User: The target is a DUF2493 domain-containing protein from an Oscillospiraceae bacterium, possibly just one domain of it: MKIAVVGSRTITNVDLAPYLTDCDEIISGGARGVDACAAAYAKEHGIQLTEILPKYERYGRAAPILRNKEIVDAADQILIFWDDKSRGTASVIEYAKKSKKEYQLILLSNH

The starting design is a 71-residue minibinder: SEEERLWREARRYIRRIVRMMRESERLGGPPLQVPVVQRGGGNRDLVRQLRRKEREVRRRLREARRAAAAQ

Co-folded model of the target and the binder:
């Protein structure tokens, strides 16, 4: 199962283990925060990691939004960590809903 | 629209939940991660799940407050 891990760059202390029990590949955005936690988890557990980076040269300021859509489209399920603040994360939730993609939203406090 | 209204309602629950989780942690409670599992599409289902989770987190906050008051 390919699981995308999504969250803001300001969230650095997530517990991923409960949510990645049937995971052959982690897909992430290659950024800091939750993305970095996902990369560290993949390395620690020998799980294949695919990072989809924003293509600024091609899409300019739209690159992060389009990259997030690629992440959602590539995954079988989406794991989303959110503290109610990140607008980028909110847009991923909305796109997952529109795409009828299965997702799990994990609410947490950050600071 | 009805979906927009329900999304705004969901956001209000999410804000309350996150606020209560932060307060529980401030009082010495364990850090919490609160899953909301999507099954079925619309924001009505999301709001229903968030109501359940809000009650659960409120209960944990009361426990943290009692524990803090006992110290």
């Amino acid at each position: 199962m390919k699981i995308a891990v999504v969250g803001s760059r300001t969230i650095t202390n997530v517990d991923l283990a409960p949510y990645l029990t049937d995971c052959d590949e982690i897909i992430s955005g290659g950024a800091r925060g939750v993305d970095a936690c996902a990369a560290a988890y993949a390395k620690e557990h020998g799980i294949q990691l695919t990072e989809i980076l924003p293509k600024y040269e091609r899409y300019g300021r739209a690159a992060p939004i389009l990259r997030n859509k690629e992440i959602v489209d590539a995954a079988d399920q989406i794991l989303i960590f959110w503290d109610d603040k990140s607008r980028g994360t909110a847009s991923v939730i909305e796109y997952a809903k529109k795409s009828k993609k299965e997702y799990q939203l994990i609410l947490l406090s950050n600071h | 629209s009805e979906e927009e209204r329900l999304w705004r309602e969901a956001r209000r629950y999410i804000r309350r939940i996150v606020r209560m989780m932060r307060e529980s942690e401030r009082l010495g409670g364990p850090p919490l991660q609160v899953p909301v599992v999507q099954r079925g599409g619309g924001n009505r289902d999301l709001v229903r799940q968030l109501r359940r989770k809000e009650r659960e987190v409120r209960r944990r906050l009361r426990e943290a407050r009692r524990a803090a008051a006992a110290q």

Where do they meet?

Model: The binder's strand pairs with the target strand running through Y103, L105 and L107. Its first helix lies across the target's W82, D83, D84 and L107 and reaches S109, while its second helix approaches the target's K97. All structures and outcomes here are a structural model's predictions, plausible but untested by experiment.

User: Take the starting design as the reference, to be replaced whenever a mutant beats it. What does V to A at position 34, in the binder's strand, do?

Model: Predicted binding is reduced. Both residues make a backbone hydrogen bond to the target's L107, and the binder's R15 even gains contact with the target's D84, so the contacts don't explain the loss. Valine favors strands more than alanine does, which may matter here.

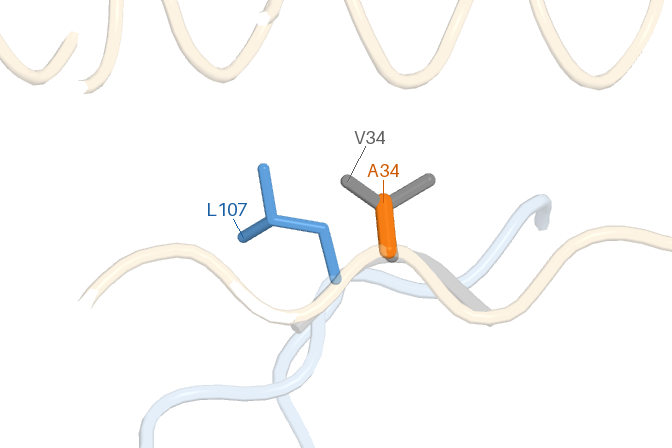
V to A at position 34 beside the target's L107, with the old side chain gray, the new one orange and target residues blue. In every panel, a dashed line is a polar contact in that particular model; the text counts only contacts that most of the models share.

User: What about N to D at position 43, in the second helix?

Model: This mutant is more likely to bind, by the model. N43 forms a hydrogen bond with the target's K97, and D43 turns it into a salt bridge. Aspartate is nearly the same size as asparagine, so the gain probably comes from placing a negative charge beside the lysine. The mutant becomes the reference.

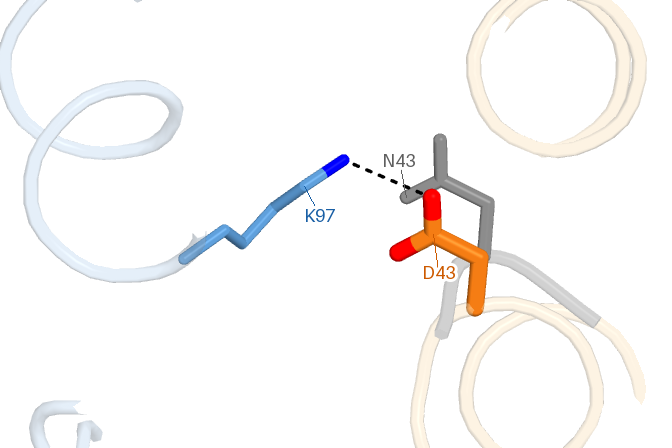
N to D at position 43, with the target's K97.

User: Next come R to W at position 22, in the first helix, and R to L at position 60, in the second.

Model: Together they improve predicted binding, and both carry forward. R22 touches the target's S109 but sits near K85, another positive charge. W22 removes that repulsion, rests against S109 and H111, and hydrogen bonds to H111. Position 60 has no lasting target contact with either residue. That makes W22 the easier explanation, though neither substitution is tested alone.

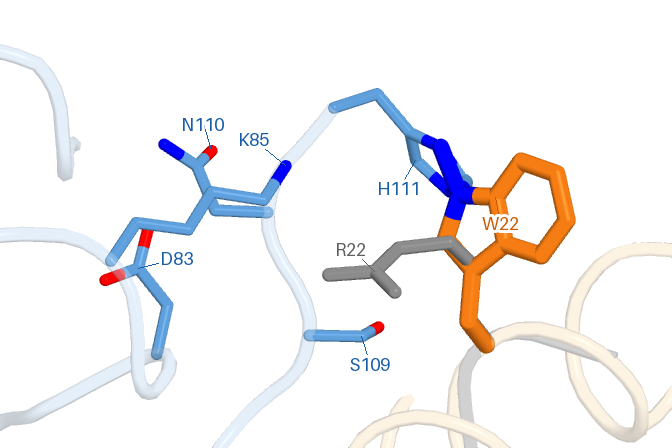
R to W at position 22, with the target's D83, K85, S109, N110 and H111.

User: And R to A at position 11, in the first helix?

Model: Predicted binding is greatly reduced. R11 lies against the target's W82 and forms a salt bridge with D84, whereas alanine keeps neither interaction. The binder's W7 also loses contact with the target's K97. Arginine seems well suited here because it offers both a long surface for the aromatic ring and a positive tip for the aspartate.

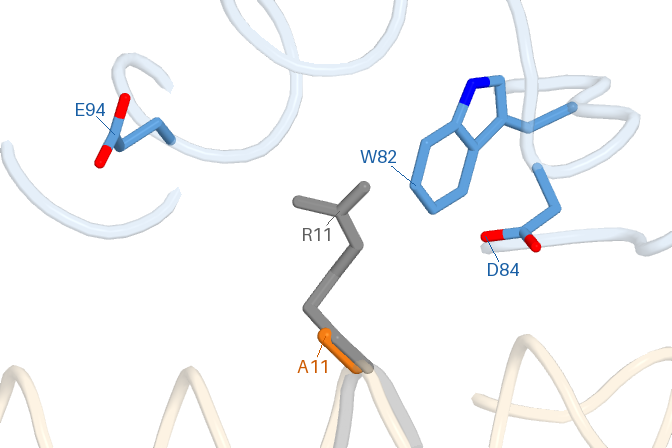
R to A at position 11, with the target's W82, D84 and E94.

User: How does I to V at position 14, one helical turn along, fare?

Model: By the model, it is less likely to bind. Valine still touches the target's W82, D84 and L107, and the binder's R15 gains a salt bridge with D84. Valine is one carbon shorter, however, so it may fill the space between those residues less snugly. I14 stays.

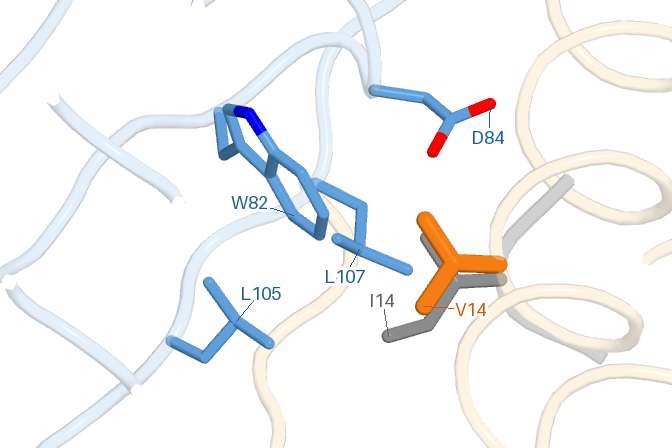
I to V at position 14, with the target's W82, D84, L105 and L107.

User: What happens with R to F at position 15, next door?

Model: The mutant is far less likely to bind, by the model. R15 only grazes the target's D84, yet with phenylalanine the binder cannot be placed reliably, so there are no new contacts to interpret. A positive charge near that acidic loop may matter more than the light contact suggests, or the ring may be hard to accommodate.

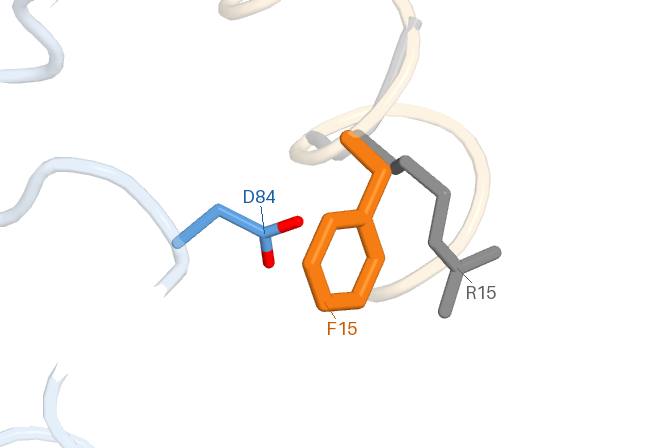
R to F at position 15 near the target's D84, with the mutant overlaid on the reference's pose.

User: Back at the end of the first helix, what about W to F at position 22?

Model: Predicted binding is essentially unchanged. Phenylalanine keeps the contacts with the target's S109 and H111 but cannot make tryptophan's hydrogen bond to H111. That bond therefore looks dispensable when an aromatic ring still covers the patch. The reference keeps W22.

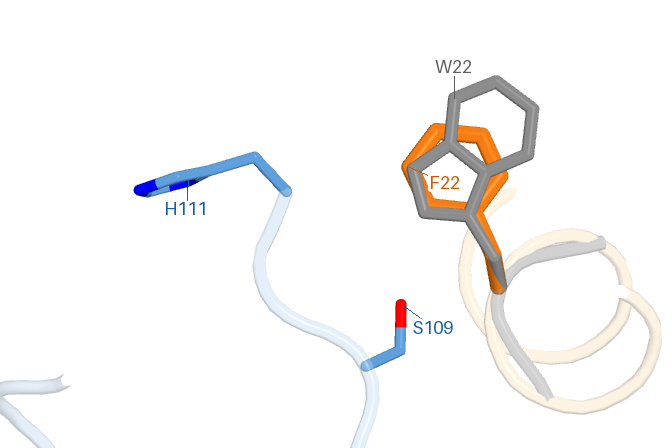
W to F at position 22, with the target's S109 and H111.

User: And I to T at position 14?

Model: This greatly reduces predicted binding. Threonine touches the same target residues, W82, D84 and L107, while the binder's Q33 loses a hydrogen bond to the target's Y19. Threonine resembles valine in shape but carries a hydroxyl. Its larger penalty suggests that polarity between W82 and L107 adds to the cost of a smaller side chain.

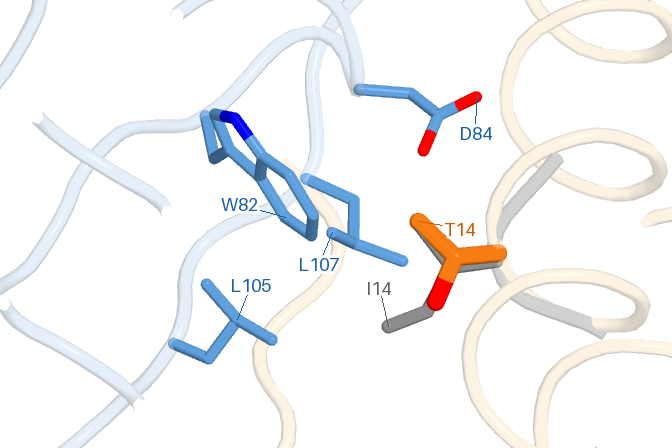
I to T at position 14, with the target's W82, D84, L105 and L107.

User: What does Q to N at position 38, in the strand, do?

Model: Predicted binding is improved, making this the new reference. Both residues lie against the target's Y103 and pair with it through the backbone. The visible gain is next door, where the binder's R39 forms a hydrogen bond with the target's Q77. The shorter amide may let the end of the strand settle more comfortably.

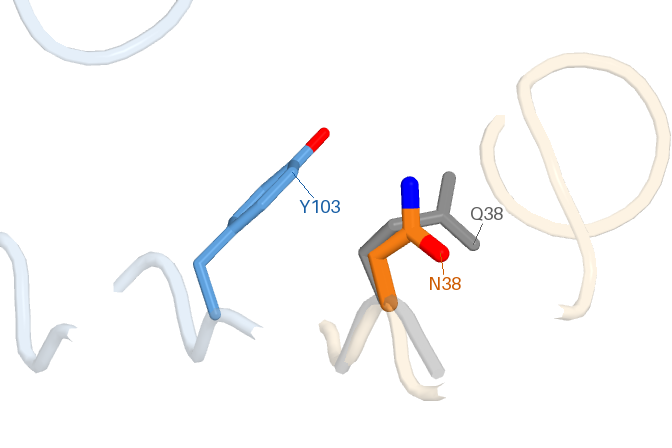
Q to N at position 38, with the target's Y103.

User: How about V to N at position 36, mid-strand?

Model: This one is less likely to bind, by the model. The backbone hydrogen bond to the target's L105 survives, but valine's close fit against that leucine is lost. The binder's W7, V18 and R39 also lose contact with the target's K97, D84 and Q77, respectively. A polar amide is probably a poor partner for leucine, and it favors strands less than valine does.

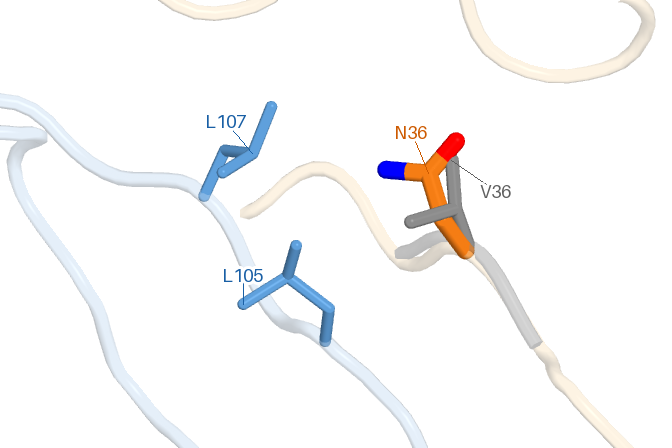
V to N at position 36, with the target's L105 and L107.

User: What about R to E at position 11 with E to D at position 25, both in the first helix?

Model: The pair sharply reduces predicted binding. E11 loses arginine's hold on the target's W82 and D84 and brings a negative charge toward that aspartate. D25 touches and hydrogen bonds to the target's H111 but lacks glutamate's bond to S109. The binder's Q33 and R39 also lose their bonds to the target's Y19 and Q77. The alanine mutant makes position 11 the likelier cause, though the two effects are not separated.

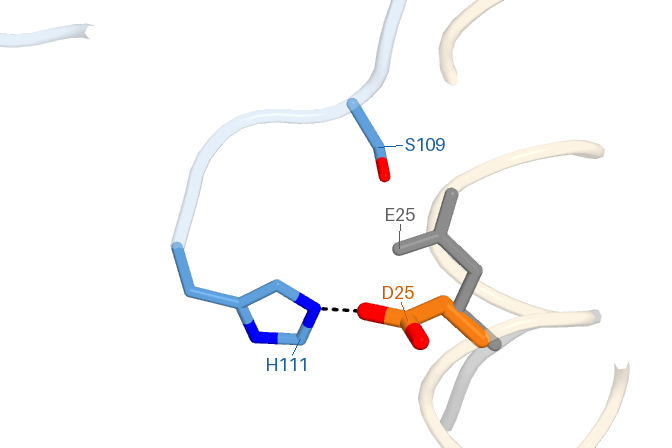
E to D at position 25, with the target's S109 and H111.

User: And D to Y at position 43?

Model: By the model, the mutant is much less likely to bind. Tyrosine leans against the target's K97 but cannot replace the salt bridge. Elsewhere, the binder's V18 loses contact with the target's D84, and the Q33 and R39 bonds to Y19 and Q77 disappear. With aspartate also beating asparagine, this suggests that K97 is best met by a small, negatively charged partner.

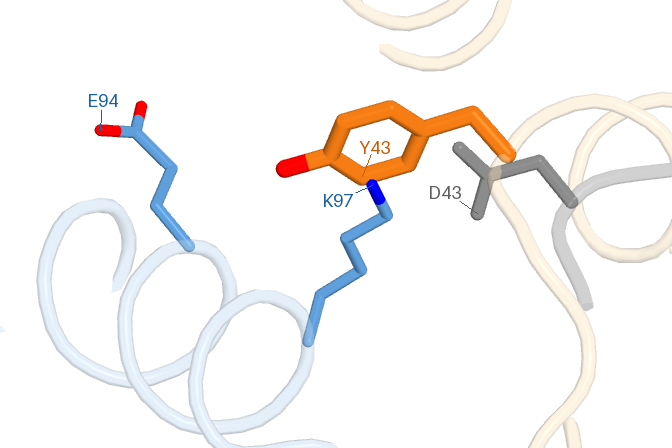
D to Y at position 43, with the target's E94 and K97.

User: What happens with W to F at position 7 and V to M at position 18, both in the first helix?

Model: Predicted binding is heavily reduced. W7 spans the target's I93 and K97, whereas F7 reaches only I93. M18 touches the target's D83 and D84, as valine does. The binder's M21, Q33 and V36 gain contacts with S109, L108 and L107, respectively, while its I14 loses D84 and its R39 loses Q77. A smaller ring and a longer side chain might shift how the helix sits, but neither substitution can be blamed alone.

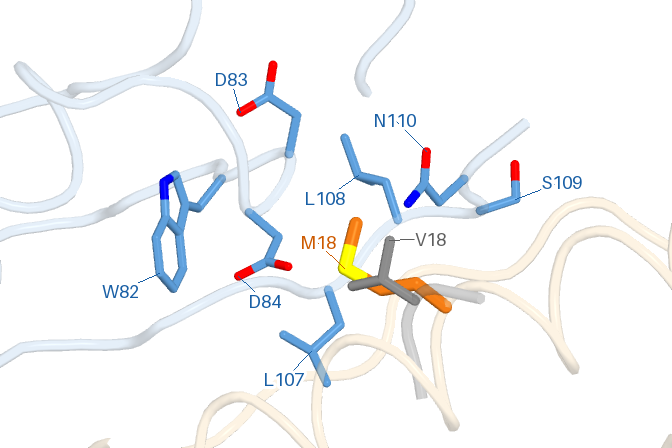
V to M at position 18, with the target's W82, D83, D84, L107, L108, S109 and N110.

User: How does N to M at position 38 fare?

Model: It reduces predicted binding. Methionine keeps both the backbone bond and the side-chain contact with the target's Y103, but the binder's V18 and R39 lose contact with the target's D84 and Q77. Since glutamine also trails asparagine, a long side chain may be awkward at this end of the strand.

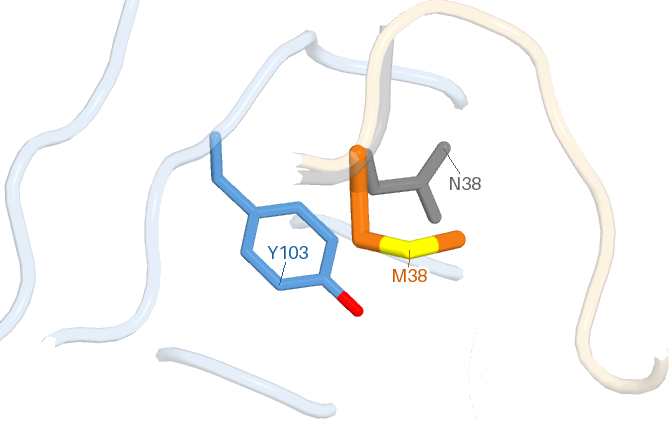
N to M at position 38, with the target's Y103.

User: What about E to R at position 25?

Model: Predicted binding stays about the same, and the reference keeps E25. Glutamate's hydrogen bonds to the target's S109 and H111 vanish, and arginine finds no stable partner. The binder's R39 also loses its bond to the target's Q77. These polar contacts apparently add little, perhaps because water can replace them at the edge of the interface.

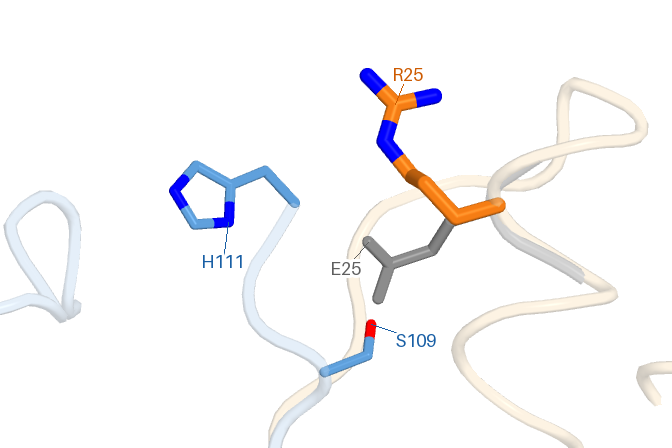
E to R at position 25, with the target's S109 and H111.

User: And N to G at position 38 with D to N at position 43?

Model: Predicted binding is about unchanged, so the reference stands. G38 keeps the backbone bond to the target's Y103 but loses the side-chain contact, and N43 trades the salt bridge with K97 for a hydrogen bond. The binder's W7 and R39 lose contact with K97 and Q77 too. The contacts don't explain why this costs so little. Glycine may offset the lost charge by easing the backbone at the strand's end, but it is not tested alone.

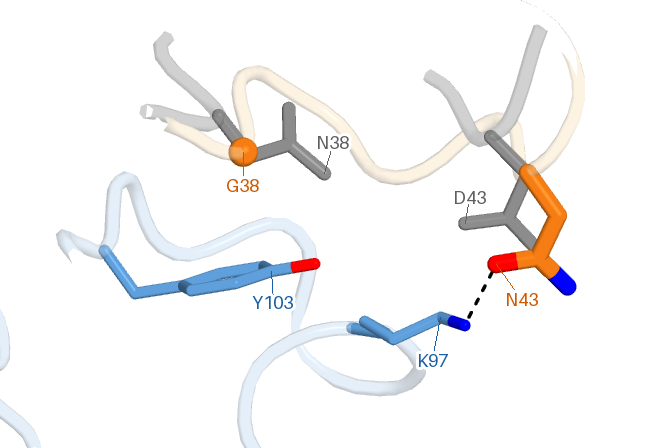
N to G at position 38 and D to N at position 43, with the target's K97 and Y103.

User: Which design comes out best overall?

Model: The one that combines R to W at position 22, Q to N at position 38, N to D at position 43 and R to L at position 60. Its predicted binding is greatly improved over the start, and its interface is modelled with confidence.

Its sequence is: SEEERLWREARRYIRRIVRMMWESERLGGPPLQVPVVNRGGGDRDLVRQLRRKEREVRRLLREARRAAAAQ

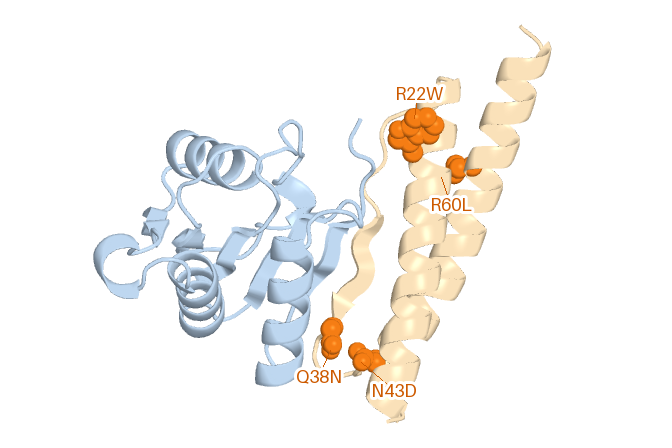
The final complex, with the target pale blue, the binder pale orange and the side chains that differ from the start as orange spheres.

User: What does this target want from a binder?

Model: The predictions favor a first helix anchored on the target's W82, D84 and L107, with arginine at binder position 11 and a hydrophobic side chain as large as isoleucine at 14. They favor keeping R15 over phenylalanine, and W7 with V18, although those two are only tested together. At 22, tryptophan and phenylalanine serve about equally against the target's S109 and H111, while 25 looks tolerant.

Along the binder's strand, they favor valines at 34 and 36, paired with the target's L107 and L105, and a short residue such as asparagine at 38, beside Y103. At 43, aspartate is the preferred partner for the target's K97.

They argue against removing the arginine at 11, shrinking 14, adding polarity at 14 or 36, lengthening 38 or placing a bulky ring at 43.